# Reshaping a nanobody against a response regulator domain

The most distinctive residue of this site was an aspartate in a loop, just ahead of a strand bearing three consecutive phenylalanines. It belonged to the target, a response regulatory domain-containing protein from unclassified Ignavibacteria. All structures and outcomes described here were computed, and none was measured in an experiment.

Target sequence: MNILIVDDSPQIRINLKKFLSEIKGINVSGEAESSGDAVELINKIKPELIILDVELKNSSGFDVLKYVKKNMHSIVIMFTNHSSGYKNKAQAERADFFFDKTTELDKLLTTIKDLI

Starting nanobody: EVQLVESGGGLVQPGGSLRLSCAASGRTRNINIMAWFRQAPGQEREFVAGINWSGDNILYADSVRGRFTNSRDNSKNTLYLQMNSLRAEDTAVYYCAARPGNFDEILPDEDFYYYWGQGTLVTVSS

Backbone model:
């Protein structure tokens, strides 16, 4: 299962890659920190699953989500801090999952294992 | 991986009833939304009914509202469709579908459903 990580924090991307590397059947095929770079990579690698932060470098994860749901069939997991402020918009824009970075990392990892 | 297996299809007269079942197995923990779709010969596949895990959000297509009842038994991982007052136009292959996610919104667009059964045939004929 090819995964794209979209988050503007290098530390978050490093930690996610570390935990995901322990899961058999996973390949982190790319990383991006802005919506423009993410869309470019999506077209190139056609990921099956995208872990997506809302607040990106000079851009919004919602632009990535809209692009994916219009053009692709990828599973999109929103993974973000300010979760209470973004959950309704993530649902309206058709995200598949929504998890809080500070409290729900274990749920994220368990969910990915079950999707393989 | 999730496997969906439909059963309960068959031949019935107009005005009759059938109950369809869909057994879900595998890693079903992430399945919130389950739905029924149907496809008549020469037609596009269309949404029939959907239900969330808790059963407190249920959506019906206009063509079946009041005649069909969608329900689920989570202890058995089974989705049900009770079909009453059947009409010739209900003749179709009925498919069970499931969407992974942690949102309760039921989407009638088949493109949001990741897991599908092989279907069960319902024929309504005099």
């Amino acid at each position: 299962m090819n995964i794209l990580i979209v988050d503007d924090s290098p530390q978050i991307r490093i930690n996610l890659k570390k935990f995901l590397s322990e899961i058999k059947g996973i390949n982190v095929s790319g990383e991006a920190e802005s919506s423009g770079d993410a869309v470019e990579l999506i077209n190139k690698i056609k990921p099956e699953l995208i872990i997506l932060d809302v607040e990106l470098k000079n851009s919004s994860g919602f632009d990535v989500l809209k692009y994916v749901k219009k053009n692709m069939h990828s599973i999109v997991i929103m993974f973000t801090n300010h979760s209470s402020g973004y959950k309704n918009k993530a649902q309206a824009e058709r995200a598949d999952f929504f998890f809080d970075k500070t409290t729900e990392l274990d749920k994220l990892l368990t969910t990915i294992k079950d999707l393989i | 991986e999730v496997q969906l297996v439909e059963s309960g299809g068959g031949l019935v007269q107009p005005g009759g009833s059938l109950r369809l079942s869909c057994a879900a197995s595998g890693r079903t923990r992430n399945i919130n939304i389950m739905a029924w779709f149907r496809q008549a010969p020469g037609q596009e596949r269309e949404f029939v009914a959907g239900i969330n895990w808790s059963g407190d959000n249920i959506l019906y297509a206009d063509s079946v509202r009041g005649r069909f009842t969608n329900s689920r038994d989570n202890s058995k991982n089974t989705l049900y469709l009770q079909m009453n007052s059947l009409r010739a136009e209900d003749t179709a292959v009925y498919y069970c579908a499931a969407r992974p996610g942690n949102f309760d919104e039921i989407l009638p667009d088949e493109d949001f459903y990741y897991y599908w059964g092989q279907g069960t045939l319902v024929t309504v004929s005099s």

Numbering runs sequentially along each chain and follows no antibody scheme. The nanobody's CDR3 lay along the target's D96, F97 and F98, while CDR1 met its C-terminal end. Each variant was built on and compared with the best design so far, called the reference.

## G101S

The binder's G101, in CDR3, only grazed the target's D96 and F97. Serine here was predicted to strengthen binding, and the variant became the reference. S101 formed a hydrogen bond with the backbone of D96, which probably outweighed the contacts lost with the target's T111 and Q91.

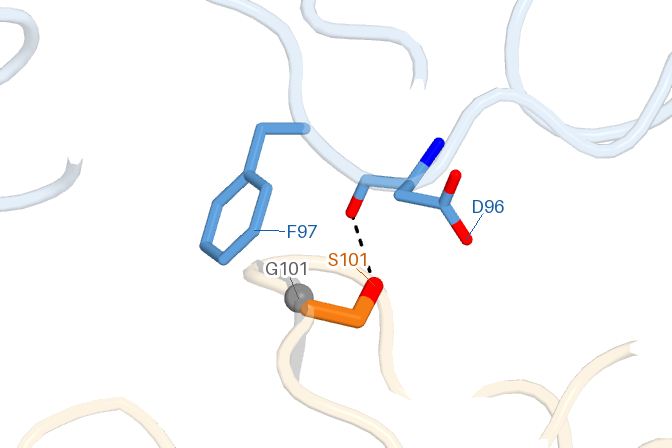
G101S beside the target's D96 and F97, with the old side chain gray, the new one orange and target residues blue. Only one of the repeated predictions is pictured each time, with dashes for its possible hydrogen bonds; some don't hold up in repeat predictions, and the text doesn't count them.

## Y114W

Y114 of CDR3 rested on the target's I75. Tryptophan left predicted binding about the same and was not kept. The larger ring also reached the target's H73 and S74, but the binder's F112 lost contact with the target's K69, so gain and loss may have cancelled.

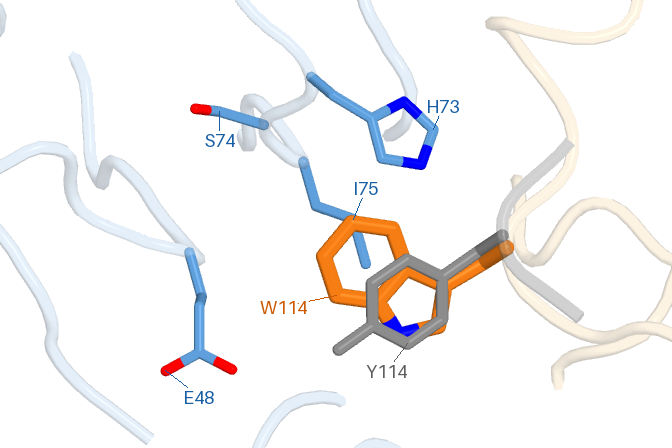
Y114W with the target's E48, H73, S74 and I75.

## R99N, N102Y, F103Y and F112Q

In CDR3, R99 formed a salt bridge with the target's D96, and N102 hydrogen-bonded to the backbone of D96 and F98. F103 nestled among target residues from K87 to F98, and F112 touched the target's K69 and R94. Together these mutations were predicted to weaken binding greatly, and the reference stood. No reliable pose emerged, and no single mutation could be blamed.

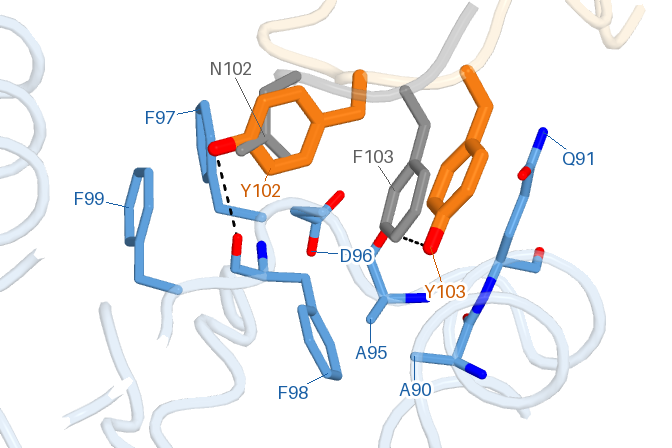
F103Y and N102Y with the target's A90, Q91 and A95 to F99.

## N30A

N30, in CDR1, lay against the target's F97 and hydrogen-bonded to its D114. Shortening it to alanine was predicted to strengthen binding, giving a new reference. A30 touched the target's L115, although the binder's R29 lost its salt bridge with D114. A small nonpolar group perhaps suited this partly hydrophobic spot better than an amide.

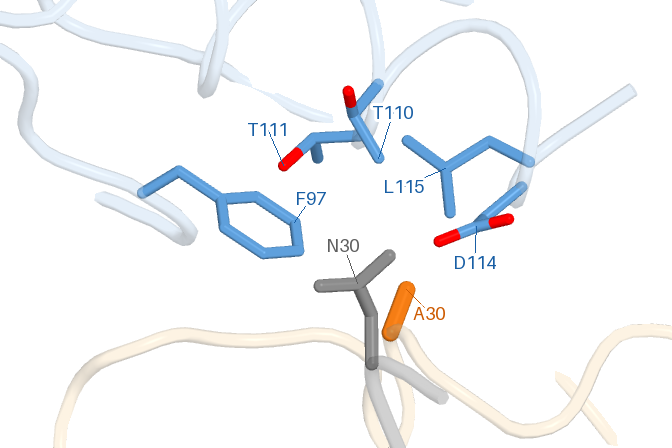
N30A with the target's F97, T110, T111, D114 and L115.

## D56S, E105D, P108T and F112D

The binder's D56 (CDR2) and P108 (CDR3) had no lasting target contact. In CDR3, E105 formed a salt bridge with the target's R94, and F112 leaned on the same arginine. The combination was predicted to strengthen binding, and all four mutations were carried forward.

D112 now paired with R94, while D105 hydrogen-bonded to the target's Q91; S56 and T108 stayed clear. The binder's R27 traded contact with the target's D114 for a hydrogen bond to the backbone of I116. The rearranged polar contacts may explain the gain, but no mutation was tested alone.

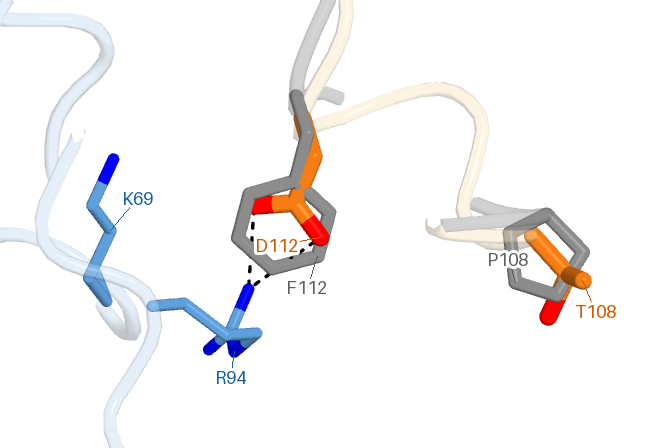
F112D and P108T with the target's K69 and R94.

## P100Y, N102D, F103Y and D112S

The binder's P100 sat on the target's F97 and L115, N102 and F103 lay along its D96 to F98 stretch, and D112 paired with its R94. A large weakening of binding was predicted, and the set was discarded. The complex could not be modelled with confidence. Crowding at position 100, a negative charge near D96 and the loss of the salt bridge were all possible causes.

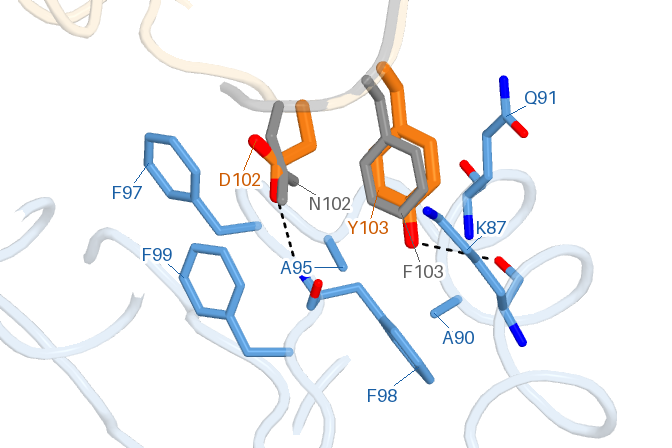
F103Y and N102D with the target's K87, A90, Q91, A95 and F97 to F99.

## R29N, L107W, D112Q and Y114Q

R29 of CDR1 touched the target's D114, while L107 and D112 of CDR3 engaged its R94. The binder's Y114 by now hydrogen-bonded to the target's K69, D96 and S74 backbone, besides resting on I75. This variant was predicted to weaken binding severely and was dropped. Its pose was uncertain; disturbing both flanks of the interface at once may have left too little support.

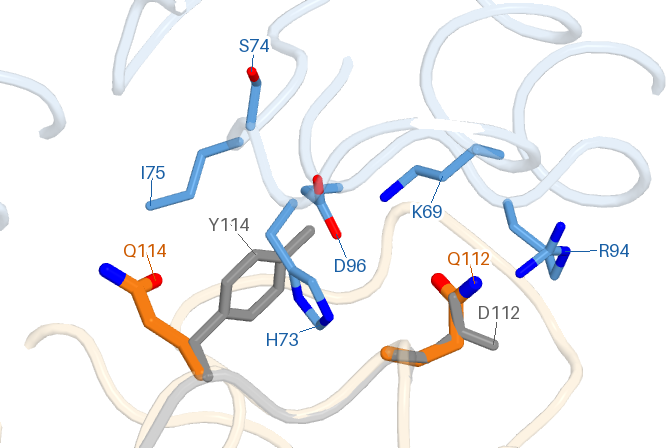
Y114Q and D112Q, laid onto the reference's pose, with the target's K69, H73, S74, I75, R94 and D96.

## D111T

D111 of CDR3 just brushed the target's H73. With threonine, predicted binding was essentially unchanged, so the aspartate stayed. The threonine settled against H73 and the binder's D112 gained a salt bridge with the target's K69, but these peripheral contacts apparently added little.

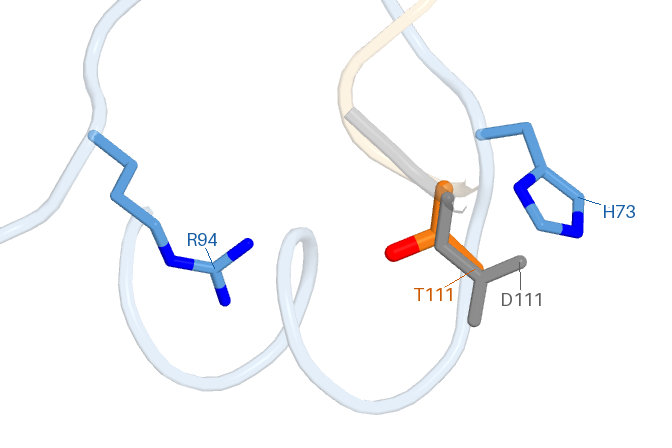
D111T with the target's H73 and R94.

## L107Q

The binder's L107 lay against the target's R94. Glutamine was predicted neither to strengthen nor to weaken binding appreciably, and leucine was retained. Q107 made the same contact, suggesting that the arginine did not need a strictly hydrophobic neighbor.

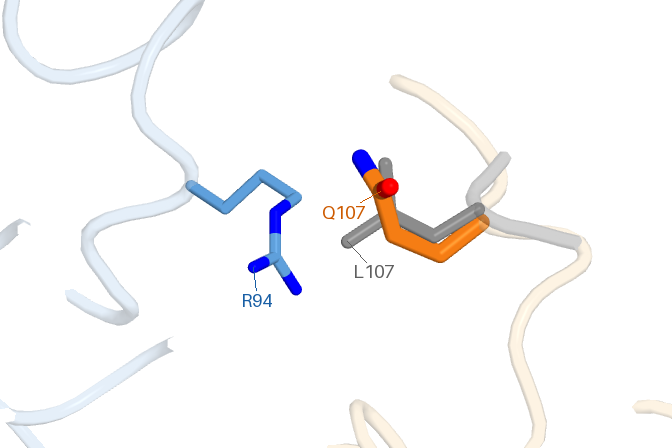
L107Q with the target's R94.

## N102V

The binder's N102 paired backbone to backbone with the target's D96, touched F97 and hydrogen-bonded to the backbone of F98. Valine was predicted to weaken binding sharply and was rejected. V102 kept the D96 pairing and touched the target's F97 and F99, but the bond to F98 vanished, and the binder's F103 slipped off the target's A90 and F97. Despite the aromatic surroundings, this position seemed to need an amide that could satisfy the strand's backbone.

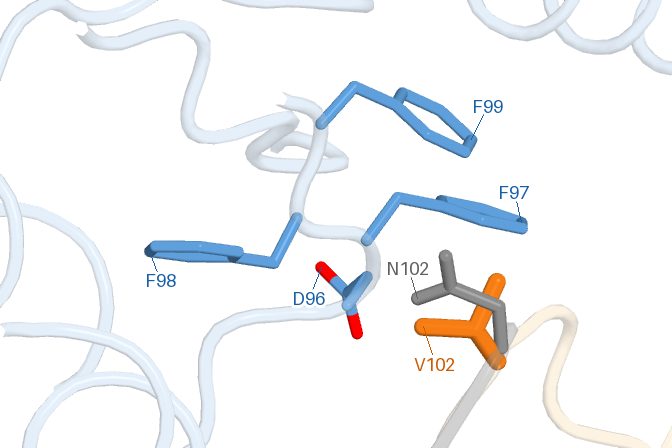
N102V with the target's D96, F97, F98 and F99.

## F103Y

The binder's F103 was enclosed by the target's K87, A90, Q91 and A95 to F98. Adding a hydroxyl made little difference to predicted binding, and the reference was unchanged. Y103 hydrogen-bonded to the backbone of K87 and Q91 but lost contact with A90, D96 and F97, apparently an even exchange. This mutation alone was therefore unlikely to explain the earlier losses in variants containing it.

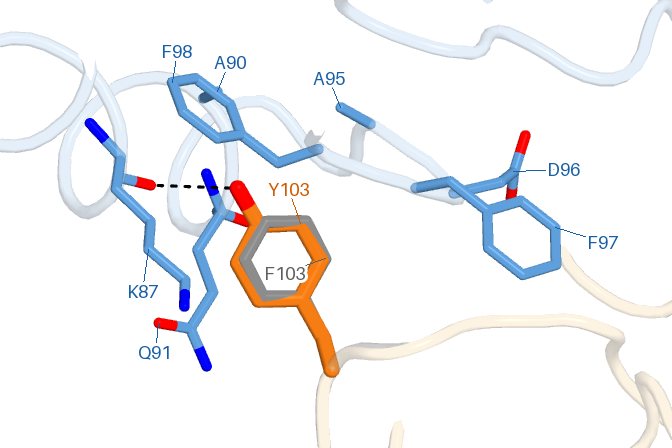
F103Y with the target's K87, A90, Q91 and A95 to F98.

## W53K

W53, in CDR2, made no persistent contact with the target. Predicted binding held about level with lysine, which was not adopted. K53 also stayed out of the interface, probably explaining the indifference, although the binder's R27 regained contact with the target's D114.

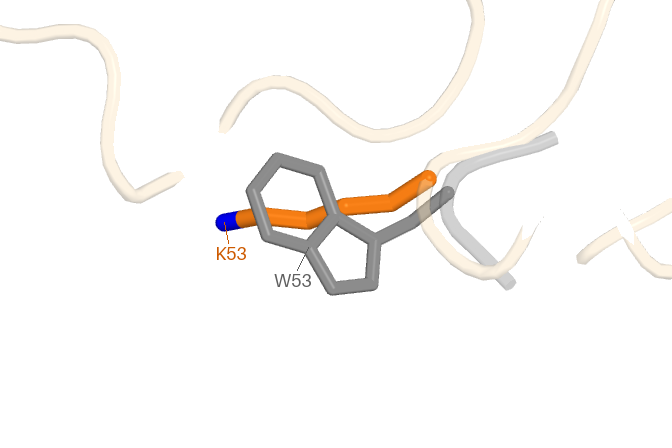
W53K, with no target residue close enough to be drawn.

## A30L

A30 of CDR1 touched the target's L115. Enlarging it to leucine was predicted to weaken binding, so alanine remained. L30 reached the target's F97, T111 and D114 as well, yet the wider contact did not help. Since alanine had also outperformed asparagine, small size probably mattered here.

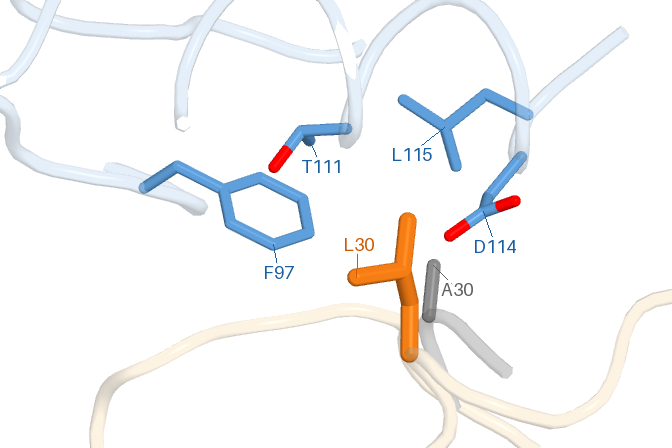
A30L with the target's F97, T111, D114 and L115.

## S101G, N102L, D111S and Y115F

In CDR3, S101 and N102 hydrogen-bonded to the target's backbone, whereas D111 and Y115 only skimmed its H73 and L115, respectively. The prediction was for much weaker binding, and the variant was set aside. No dependable pose was obtained. Losing the polar side chains at 101 and 102 was a plausible cause, given the single mutations there, but their effects could not be separated from the rest.

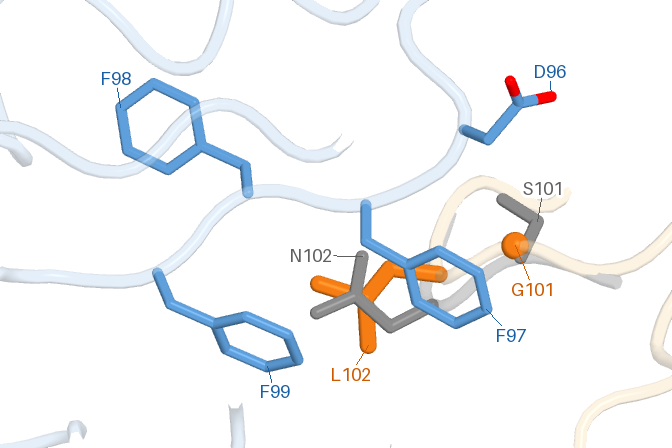
N102L and S101G with the target's D96, F97, F98 and F99.

## S101R

The binder's S101 hydrogen-bonded to the backbone of the target's D96. Arginine was predicted to weaken binding considerably, and serine was kept. R101 touched D96 without forming a salt bridge and bonded instead to the backbone of the target's Q91 and A95. Meanwhile the binder's R99, L107 and Y114 lost contacts with the target's A95, R94 and S74, respectively. The long side chain probably displaced neighbors that serine had left undisturbed.

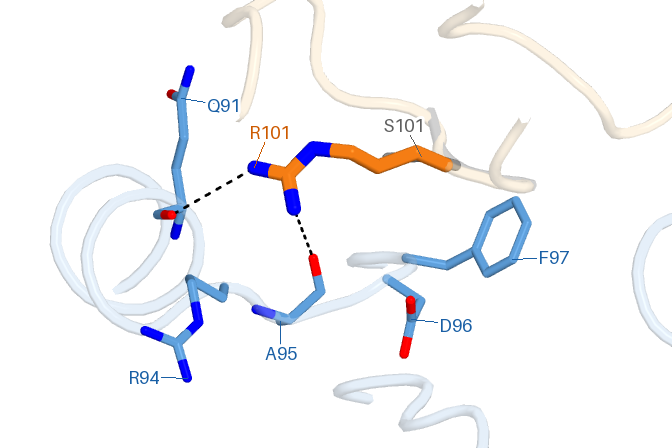
S101R with the target's Q91 and R94 to F97.

## R99M

The binder's R99 formed a salt bridge with the target's D96 and hydrogen-bonded to the backbone of R94 and A95. Methionine, too, was predicted to weaken binding greatly and was not retained. M99 hardly reached D96. It offered length without charge or hydrogen-bond donors, which this loop appeared to require.

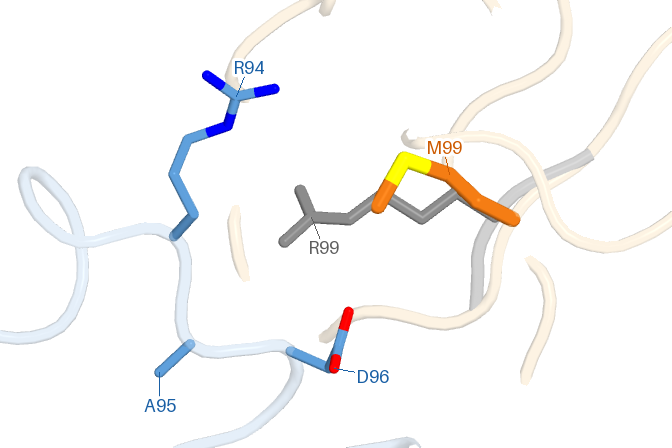
R99M with the target's R94, A95 and D96.

## The final design and what the target wants

The best design carried N30A, D56S, G101S, E105D, P108T and F112D. It had a confidently modelled interface and was predicted to bind far more strongly than the starting nanobody.

Final sequence: EVQLVESGGGLVQPGGSLRLSCAASGRTRAINIMAWFRQAPGQEREFVAGINWSGSNILYADSVRGRFTNSRDNSKNTLYLQMNSLRAEDTAVYYCAARPSNFDDILTDEDDYYYWGQGTLVTVSS

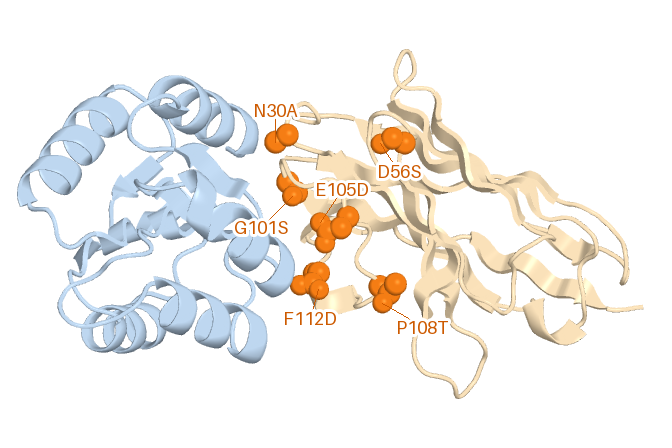
The final complex, with the target pale blue, the binder pale orange and side chains that differ from the start as orange spheres.

The predictions favored a CDR3 that satisfied the charge and backbone of the target's R94 to F98 segment. That meant arginine at binder position 99 to pair with D96, a small hydrogen-bonding serine at 101, and asparagine at 102 to reach the backbone of F98. Either phenylalanine or tyrosine served at 103, and CDR1 fared best with alanine at 30, against the target's L115.

Proline at binder position 100 and aspartates at 105 and 112 supported this core in the model, though their individual value was not isolated. Positions 53, 107 and 111 tolerated the single mutations tried, and 114 accepted either tyrosine or tryptophan. The predictions argued against bulk at 30 or 101, and against exchanging the polar side chains at 99 or 102 for hydrophobic ones.